The target is the Stc1 domain.

Target sequence: METKTCEICGKTLPLSAFSKSYKWRCKECVARQTKEKRNGTAATTHKPIDWEQRRYEIAKAAMVGQLASPVVEGIDPNPSMPDVCKWSVMFADALINELKKHDNG

Starting nanobody, numbered sequentially along the chain: QVQLVESGGGSVQAGGSLRLSCAASGSTDSIFLMAWFRQAPGKGREGVAVIDIYARYADAVKGRFTISQDNAKNTLYLQMNSLKPEDTAMYYCAAIDPKNSYLYDLRPEDFDYWGQGTQVTVSS

Backbone model:
């Protein structure tokens, strides 16, 4: 019976205890490592959402991307900076309102 | 079928102001983008201002002209301040059909609907 030694736990196990994707790690060790990663991620999802930070990040991204608009010959394609700032904040507020609908108060 | 009707043109002295209006009627759901163009005698039509979410202007009119629209009334406006003799032209309202929404570099010939124009004359 062919066997391999798991590089994580050090056990010598039949080939059936190893996955095709993780040839040198046994299935039990891979499952445990996956569970540990998910627990770390799950722990971070309990933090309260900082909606002001999200508002800033969305507005910044909108401002950097500048909404695509058709270019008309002879017209400067660049809007005024006050308009860009105003609409970037308005887009952030609108998007946040949509994201909150199912969580609403 | 969209009809555009400009109004508000006239004669003013240099430094004066005018406010142009463009009323859209008919199947206005077919309008994607609206703009103001102008044509001086012996010249081609040139873009003046366009608005969708953002207002954008030709360099020659920046700081003096303000484009705006009232979506509830399907009306486009052009507030023209500090007018100069070189602003003398026929002013046209134009709109584009959504089927042309795939075009990114629009020329006057790409606009589907045009008004009859309103004359603006600025004397020295």
């Amino acid at each position: 019976m062919e066997t391999k030694t798991c590089e994580i736990c050090g056990k010598t196990l039949p080939l059936s205890a190893f996955s095709k994707s993780y040839k040198w790690r046994c299935k039990e060790c891979v499952a445990r490592q996956t569970k540990e990663k998910r627990n770390g991620t799950a722990a971070t999802t309990h933090k309260p959402i900082d909606w002001e930070q999200r508002r800033y990040e969305i507005a910044k991204a909108a401002m950097v991307g500048q909404l695509a608009s058709p270019v008309v010959e002879g017209i400067d394609p660049n809007p005024s900076m006050p308009d860009v700032c105003k609409w970037s904040v308005m887009f952030a507020d609108a998007l946040i309102n949509e994201l909150k609908k199912h969580d609403n108060g | 079928q969209v009809q555009l009707v400009e109004s508000g043109g006239g004669s003013v002295q240099a430094g004066g102001s005018l406010r142009l209006s463009c009323a859209a009627s008919g199947s206005t759901d077919s309008i994607f983008l609206m703009a103001w163009f102008r044509q001086a005698p012996g010249k081609g039509r040139e873009g003046v201002a366009v608005i969708d979410i953002y207002a954008r202007y030709a360099d020659a009119v920046k700081g003096r002209f303000t484009i705006s629209q009232d979506n509830a009334k399907n009306t486009l406006y052009l507030q023209m301040n500090s007018l100069k003799p070189e602003d003398t032209a026929m002013y046209y309202c134009a709109a584009i059909d959504p089927k042309n929404s795939y075009l990114y570099d629009l020329r006057p010939e790409d606009f589907d609907y045009w008004g009859q124009g309103t004359q603006v004359t600025v004397s020295s």

All structures and binding effects described here are computed predictions, and none has been measured.

## Mutant 1

Predicted affinity after R56Y, Y104E and L106Y stands below that of the running best, here the starting design. The mutations replace a positive charge in CDR2 with a ring, and add an acid and a tyrosine at nearby CDR3 positions. Neither nanobody is placed reliably on the target, so contacts cannot explain the decline. The starting design is kept.

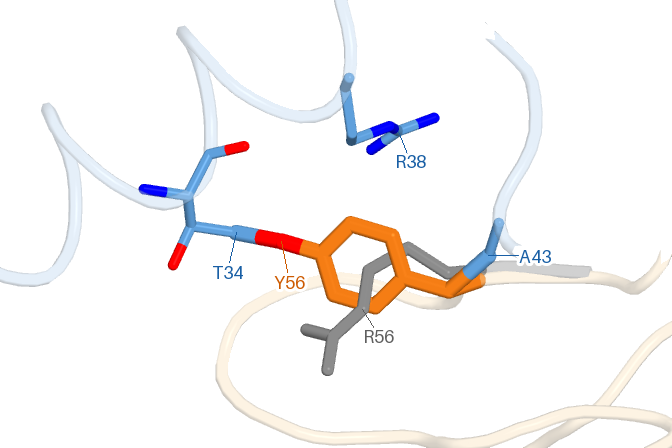
R56Y near target T34, R38 and A43, with the old binder laid onto the new pose, the old side chain gray, the new one orange and target residues blue. The close-ups each come from a single predicted structure, whose polar contacts are dashed; the text follows the consensus of the predictions, so the two can differ.

## Mutant 2

Against the running best, Y54F, L106Y and P108V give about equivalent predicted binding. Removing a hydroxyl in CDR2, while adding a ring and dropping a rigid proline in CDR3, leaves the binding mode unresolved. None of these mutations is kept.

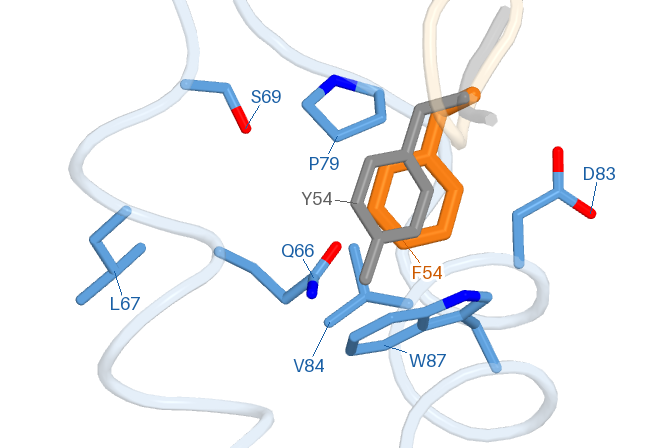
Y54F among target residues including Q66, P79 and W87.

## Mutant 3

For F32L, A58S and L106I, computed binding is essentially unaltered. Binder positions 32 and 106 stay hydrophobic and position 58 gains only a hydroxyl. These modest changes produce no dependable placement, and the starting design remains the running best.

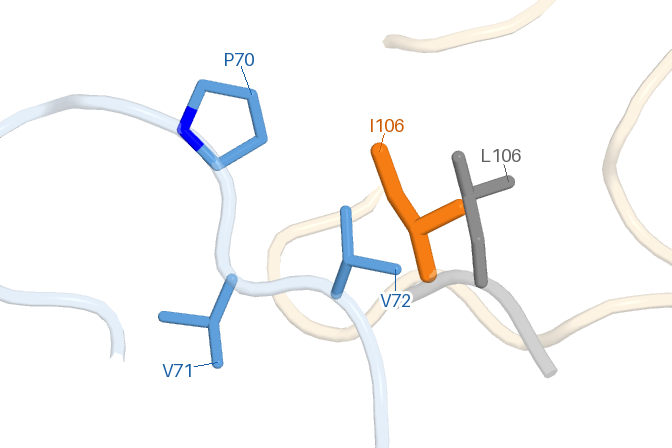
L106I beside target P70, V71 and V72.

## Mutant 4

The predicted effect of Y54N, D105Y and L106Y on binding is favorable, and a defined interface appears. In CDR2, binder N54 hydrogen-bonds to target Q66 and rests against target P79. In CDR3, binder Y105 lies against target V71 and E73, while binder Y106 covers target P70 and forms backbone hydrogen bonds with the main chain of target V71 and E73.

A small amide may suit the site beside target Q66 better than a ring, and the tyrosines offer broad surfaces to the target loop. No mutation can be credited individually, although L106Y was insufficient in mutants 1 and 2. All three are carried forward.

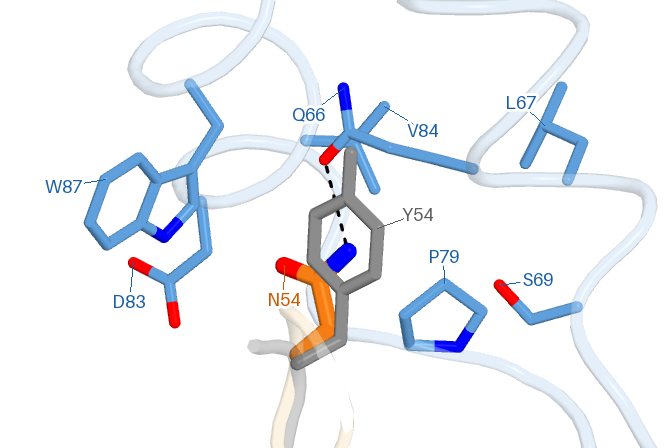
Y54N among target residues including Q66, S69 and P79.

## Mutant 5

With I53R, N54F and Y106L, the predicted outcome is a loss of affinity. In the running best, binder I53 sits against target Q66, W87 and F91, a largely aromatic surface that probably accommodates a charge poorly. Binder F54 cannot reproduce the amide's hydrogen bond, and L106 lacks the ring beside target P70. The placement becomes uncertain, and the mutant is set aside.

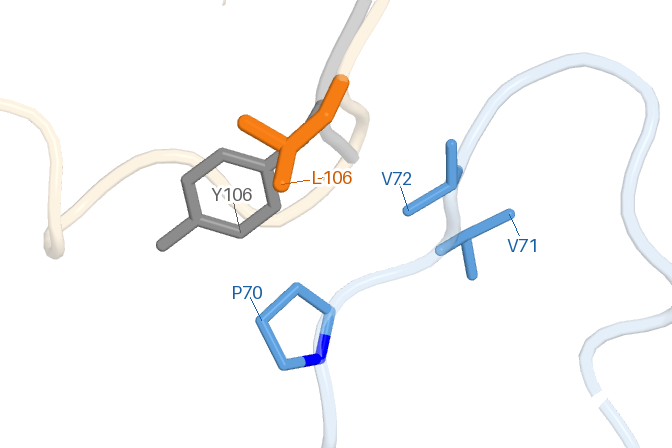
Y106L beside target P70, V71 and V72.

## Mutant 6

Modelled affinity after L33D and R56S falls far below that of the running best. Binder R56 hydrogen-bonds to the backbone of target P70 and stretches along target P77 and P79, a reach that serine lacks. Binder L33 only grazes target P70 and V72, but aspartate would bring a charge near these nonpolar residues. Either change could explain why no reliable complex emerges, and neither is kept.

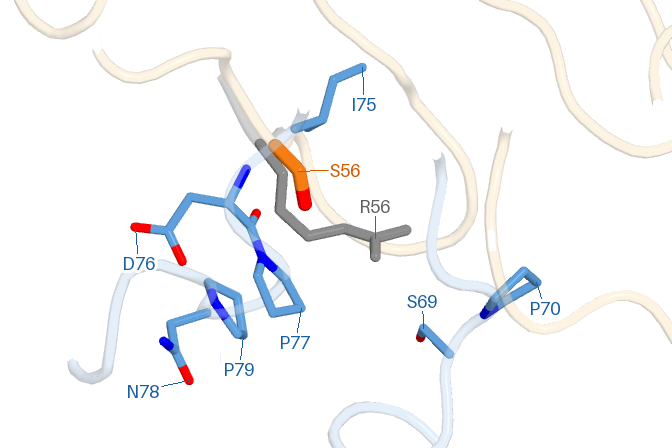
R56S laid onto the earlier design's pose, near target P70, P77 and P79.

## Mutant 7

Compared with the running best, the mutant carrying I53M and Y104K is predicted to bind more weakly. Methionine is hydrophobic but more flexible than isoleucine, and may fit less snugly against target W87 and F91. Binder Y104 bonds to target V71 through its backbone, which lysine could also do. With the new placement in doubt, the cause stays open and both mutations are dropped.

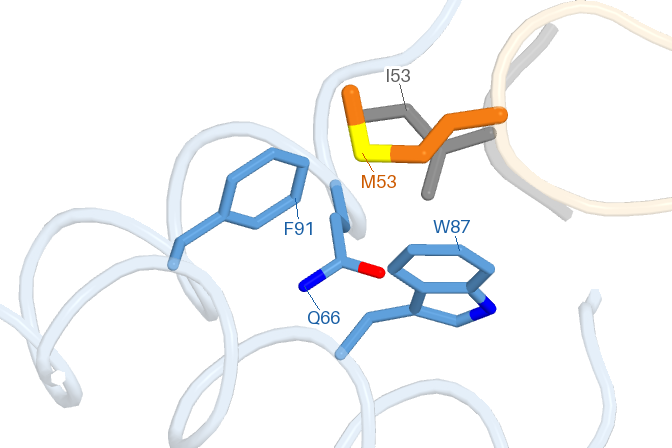
I53M facing target Q66, W87 and F91.

## Mutant 8

Y104F and F111P are computed to give much weaker binding. Binder F111 lies against target V72, and proline would remove that ring while constraining the CDR3 backbone. This seems more disruptive than losing a hydroxyl at binder position 104, though the effects are not separated. The mutant has no dependable binding mode and is discarded.

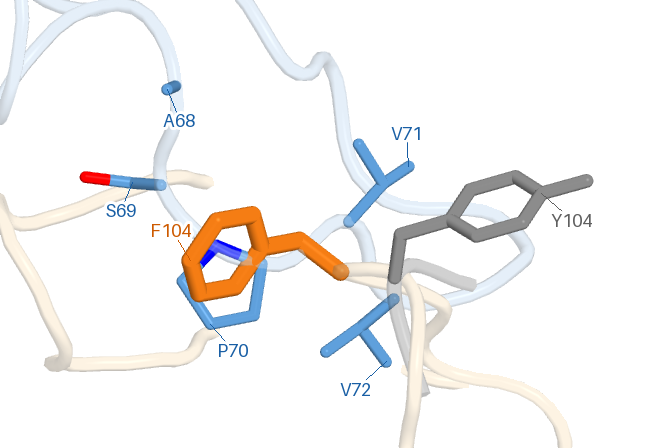
Y104F laid onto the earlier design's pose, beside target A68 to V72.

## Mutant 9

For Y57N and Y106K, the binding prediction is strongly unfavorable. Both binder tyrosines pair backbone to backbone with the target, Y57 with target D76 and Y106 with target V71 and E73. Such bonds need no particular side chain, but the rings may help hold them in register, and Y106 also covers target P70. The interface is no longer well defined, and both tyrosines stay.

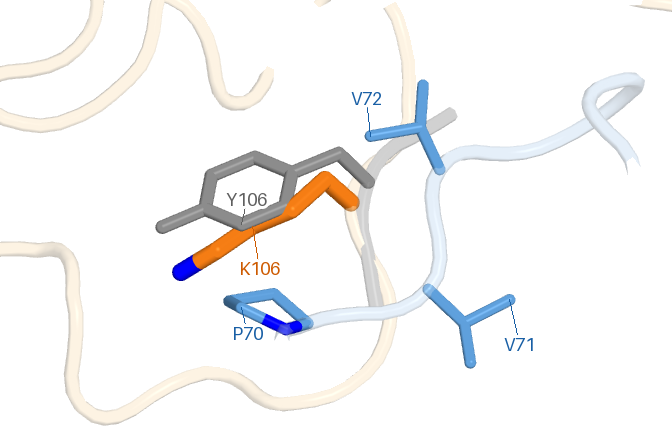
Y106K beside target P70, V71 and V72.

## Mutant 10

I53R and Y105D bring a predicted loss of affinity. Each puts a charge in place of a packing side chain, and the placement becomes unreliable. Binder R53 would face target W87 and F91, while binder D105 would give up the ring against target V71 and might be repelled by target E73. The running best is unchanged.

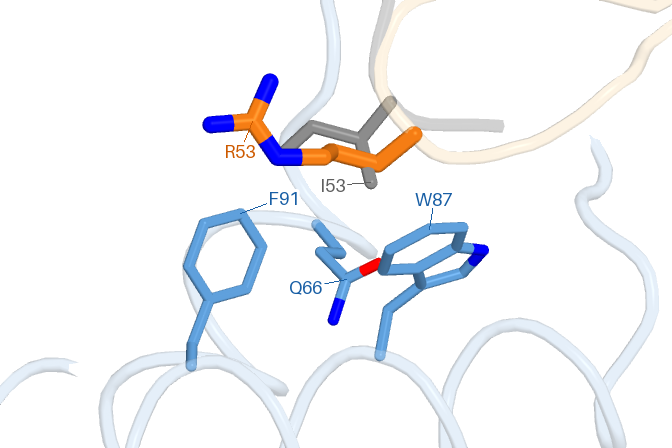
I53R facing target Q66, W87 and F91.

## Mutant 11

After Y104H and Y106D, expected affinity stands far below that of the running best. Both positions belong to the CDR3 segment that pairs with the target backbone around V71, and the mutant cannot be placed with confidence. As in mutants 5 and 9, losing the ring against target P70 is a plausible contributor, although none of them isolates it. Neither mutation is retained.

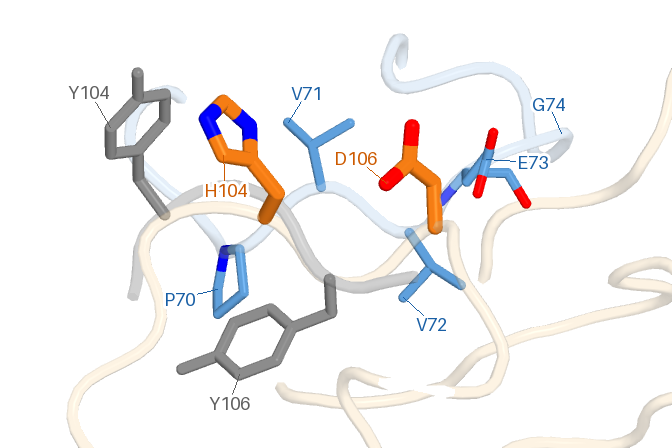
Y106D and Y104H laid onto the earlier design's pose, along target P70 to G74.

## Mutant 12

Relative to the running best, A55L and Y105D make predicted binding much weaker. Binder A55 only brushes target P79, so contacts say little about leucine there, and the mutant's own placement is uncertain. Y105D again removes the ring from target V71 and E73, consistent with a packing role for that tyrosine. The pair is rejected.

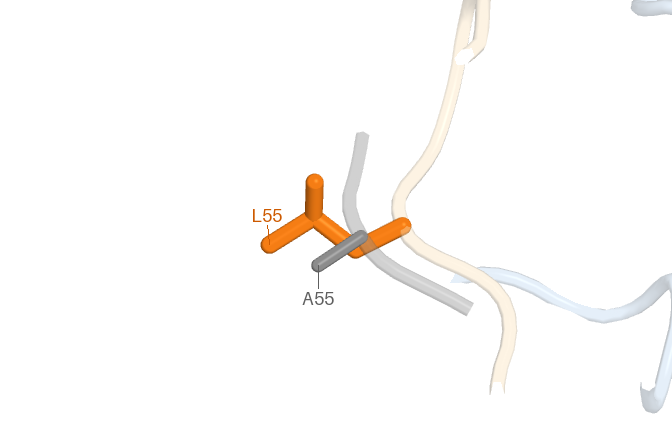
A55L laid onto the earlier design's pose, with no target residue close enough to be drawn.

## Mutant 13

V50M alone is computed to bind the target more tightly. Binder position 50, in CDR2, contacts target V72 and I75 both before and after the mutation. Since the partners are the same, the longer, more adaptable methionine probably fills the space against these hydrophobic residues more completely. This mutant becomes the running best.

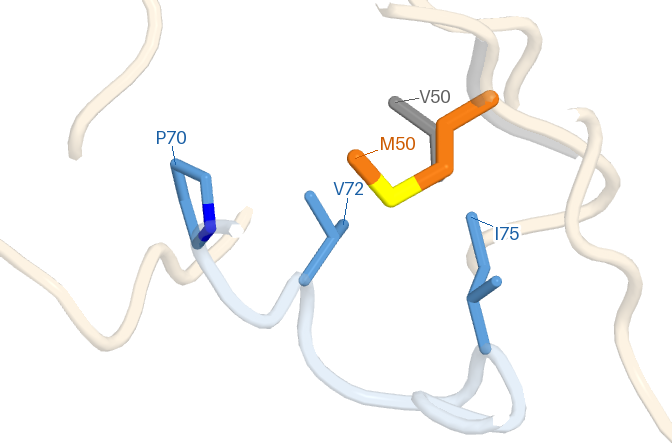
V50M beside target P70, V72 and I75.

## Mutant 14

The modelled effect of M50V, I53K and N54F on binding is unfavorable. The set undoes the methionine gain, brings a charge toward target W87 and F91, and removes the amide that bonds to target Q66. Any of these could contribute to the loss of a defined interface, and none is kept.

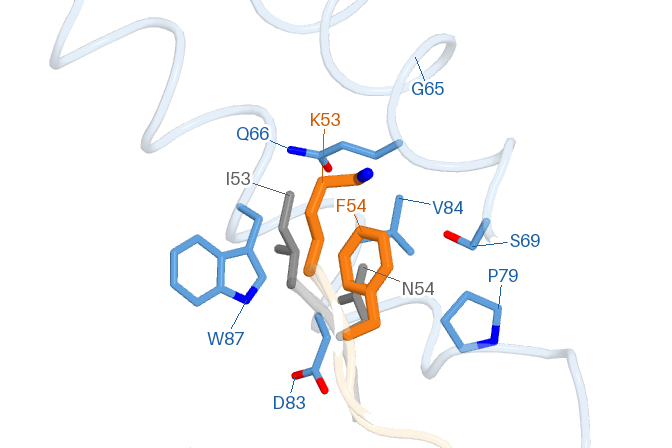
N54F and I53K among target residues including Q66, P79 and W87.

## Mutant 15

For I53K alone, the predicted outcome is a large loss of affinity. Binder I53 rests on target W87 and F91, and with lysine there is no trustworthy placement. The likely reason is the cost of burying a charge where a branched hydrocarbon fits, which agrees with both I53R mutants. Contacts do not explain why the loss is milder in mutant 14. Isoleucine stays.

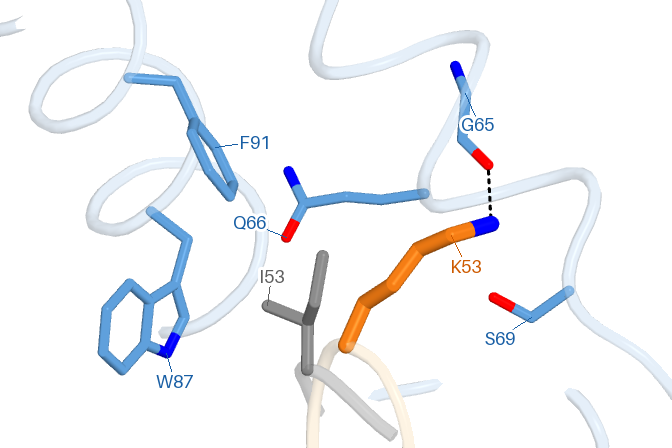
I53K near target Q66, W87 and F91.

## Mutant 16

Predicted affinity after D52N and Y104E stands above that of the running best. Binder D52 hydrogen-bonds to target S69, whereas N52 only skims target S69 and P70. Binder E104 keeps the backbone bond to target V71, and binder R56 loses its bond to the backbone of target P70.

These contacts do not account for the gain. A neutral amide at binder position 52 may be easier to bury than an acid, but that mutation is not tested alone. The backbone bond at binder position 104 evidently needs no ring. Both mutations are carried forward.

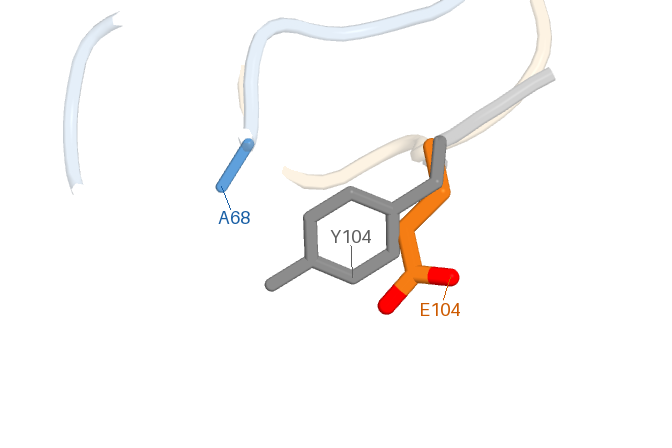
Y104E near target A68.

## Mutant 17

Against the running best, R56P and R107W give far weaker modelled binding. Binder R56 now bonds to the backbone of target Q66 and P77 and lies along target P77 and P79, while binder R107 contacts target E73. Proline cannot span the first site and may distort CDR2, and tryptophan removes a positive charge beside an acid. The binding mode becomes uncertain, and both mutations are dropped.

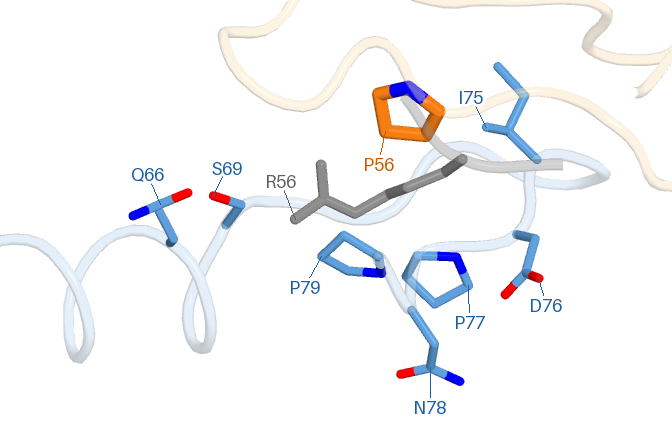
R56P near target Q66, P77 and P79.

## Mutant 18

F32A, A55M and D59S are computed to weaken binding. Binder M55 reaches target W87, and S59 removes a negative charge near target D76, both apparently useful changes. However, binder A32 loses the phenylalanine's contact with target P70, and binder N54 no longer bonds to target Q66 or rests on target P79. The losses seem to outweigh the gains, perhaps because the larger residue at binder position 55 displaces its neighbor. The mutant is not kept.

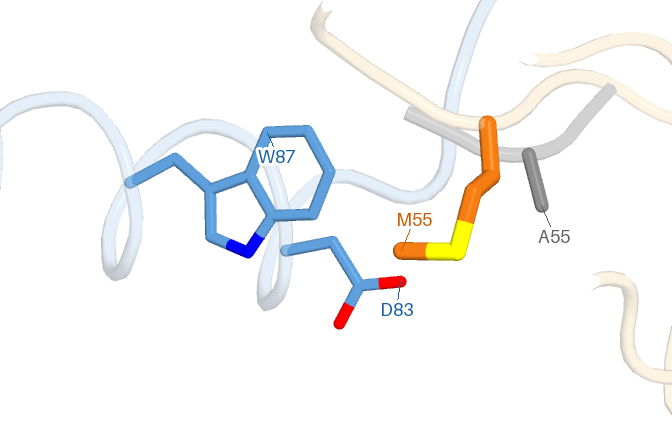
A55M beside target D83 and W87.

## Mutant 19

For F32Y and R56Y, the binding prediction is favorable. Binder Y32 preserves the ring contact with target P70. Binder Y56 gives up arginine's hydrogen bonds to the target backbone but lies along target P77, N78 and P79. Elsewhere, binder E109 comes close to the like-charged target E73.

Aromatic rings stack well on prolines, which may explain the gain, though the two mutations are not separated. R56Y and Y104E also occur in the poorer mutant 1, so any benefit may depend on an established interface. F32Y and R56Y are both retained.

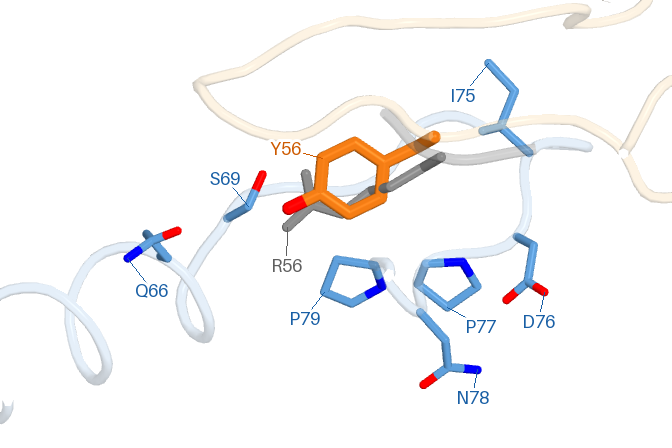
R56Y along target residues including P77, N78 and P79.

## The best design and what the target favors

Mutant 19 is the best design overall, carrying F32Y, V50M, D52N, Y54N, R56Y, Y104E, D105Y and L106Y. It is predicted to bind far better than the starting design, with moderate confidence in its modelled interface.

Final sequence: QVQLVESGGGSVQAGGSLRLSCAASGSTDSIYLMAWFRQAPGKGREGVAMININAYYADAVKGRFTISQDNAKNTLYLQMNSLKPEDTAMYYCAAIDPKNSYLEYYRPEDFDYWGQGTQVTVSS

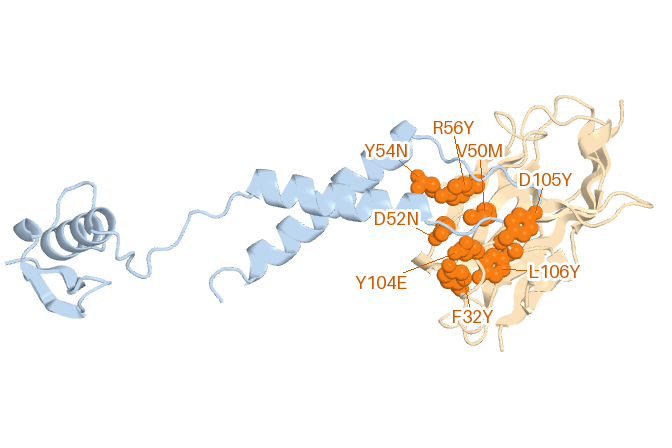
The whole final complex, with the target pale blue, the binder pale orange and side chains that differ from the start as orange spheres.

The predictions favor a binder that follows the target loop from S69 to P79 and also reaches the helical patch of target Q66, W87 and F91. The clearest evidence, from single mutations, supports hydrophobic side chains in CDR2: I53 against target W87 and F91, and M50 against target V72 and I75. Binder F37 and F111 add further packing around target V72.

Combined mutations suggest aromatic residues along the loop, with binder Y32 and Y106 on target P70, binder Y105 on target V71 and E73, and binder Y56 on target P77 to P79. They also favor small neutral amides at binder positions 52 and 54, which in the final model hydrogen-bond to target S69 and Q66, respectively. Binder Y57, E104 and Y106 pair with the loop's backbone, and binder K62 forms a salt bridge with target D76.

The predictions argue most directly against a positive charge at binder position 53. Less certainly, they disfavor removing the rings at binder positions 32, 57, 105 and 106, adding bulk at 54 or 55, serine or proline at 56, and proline at 111.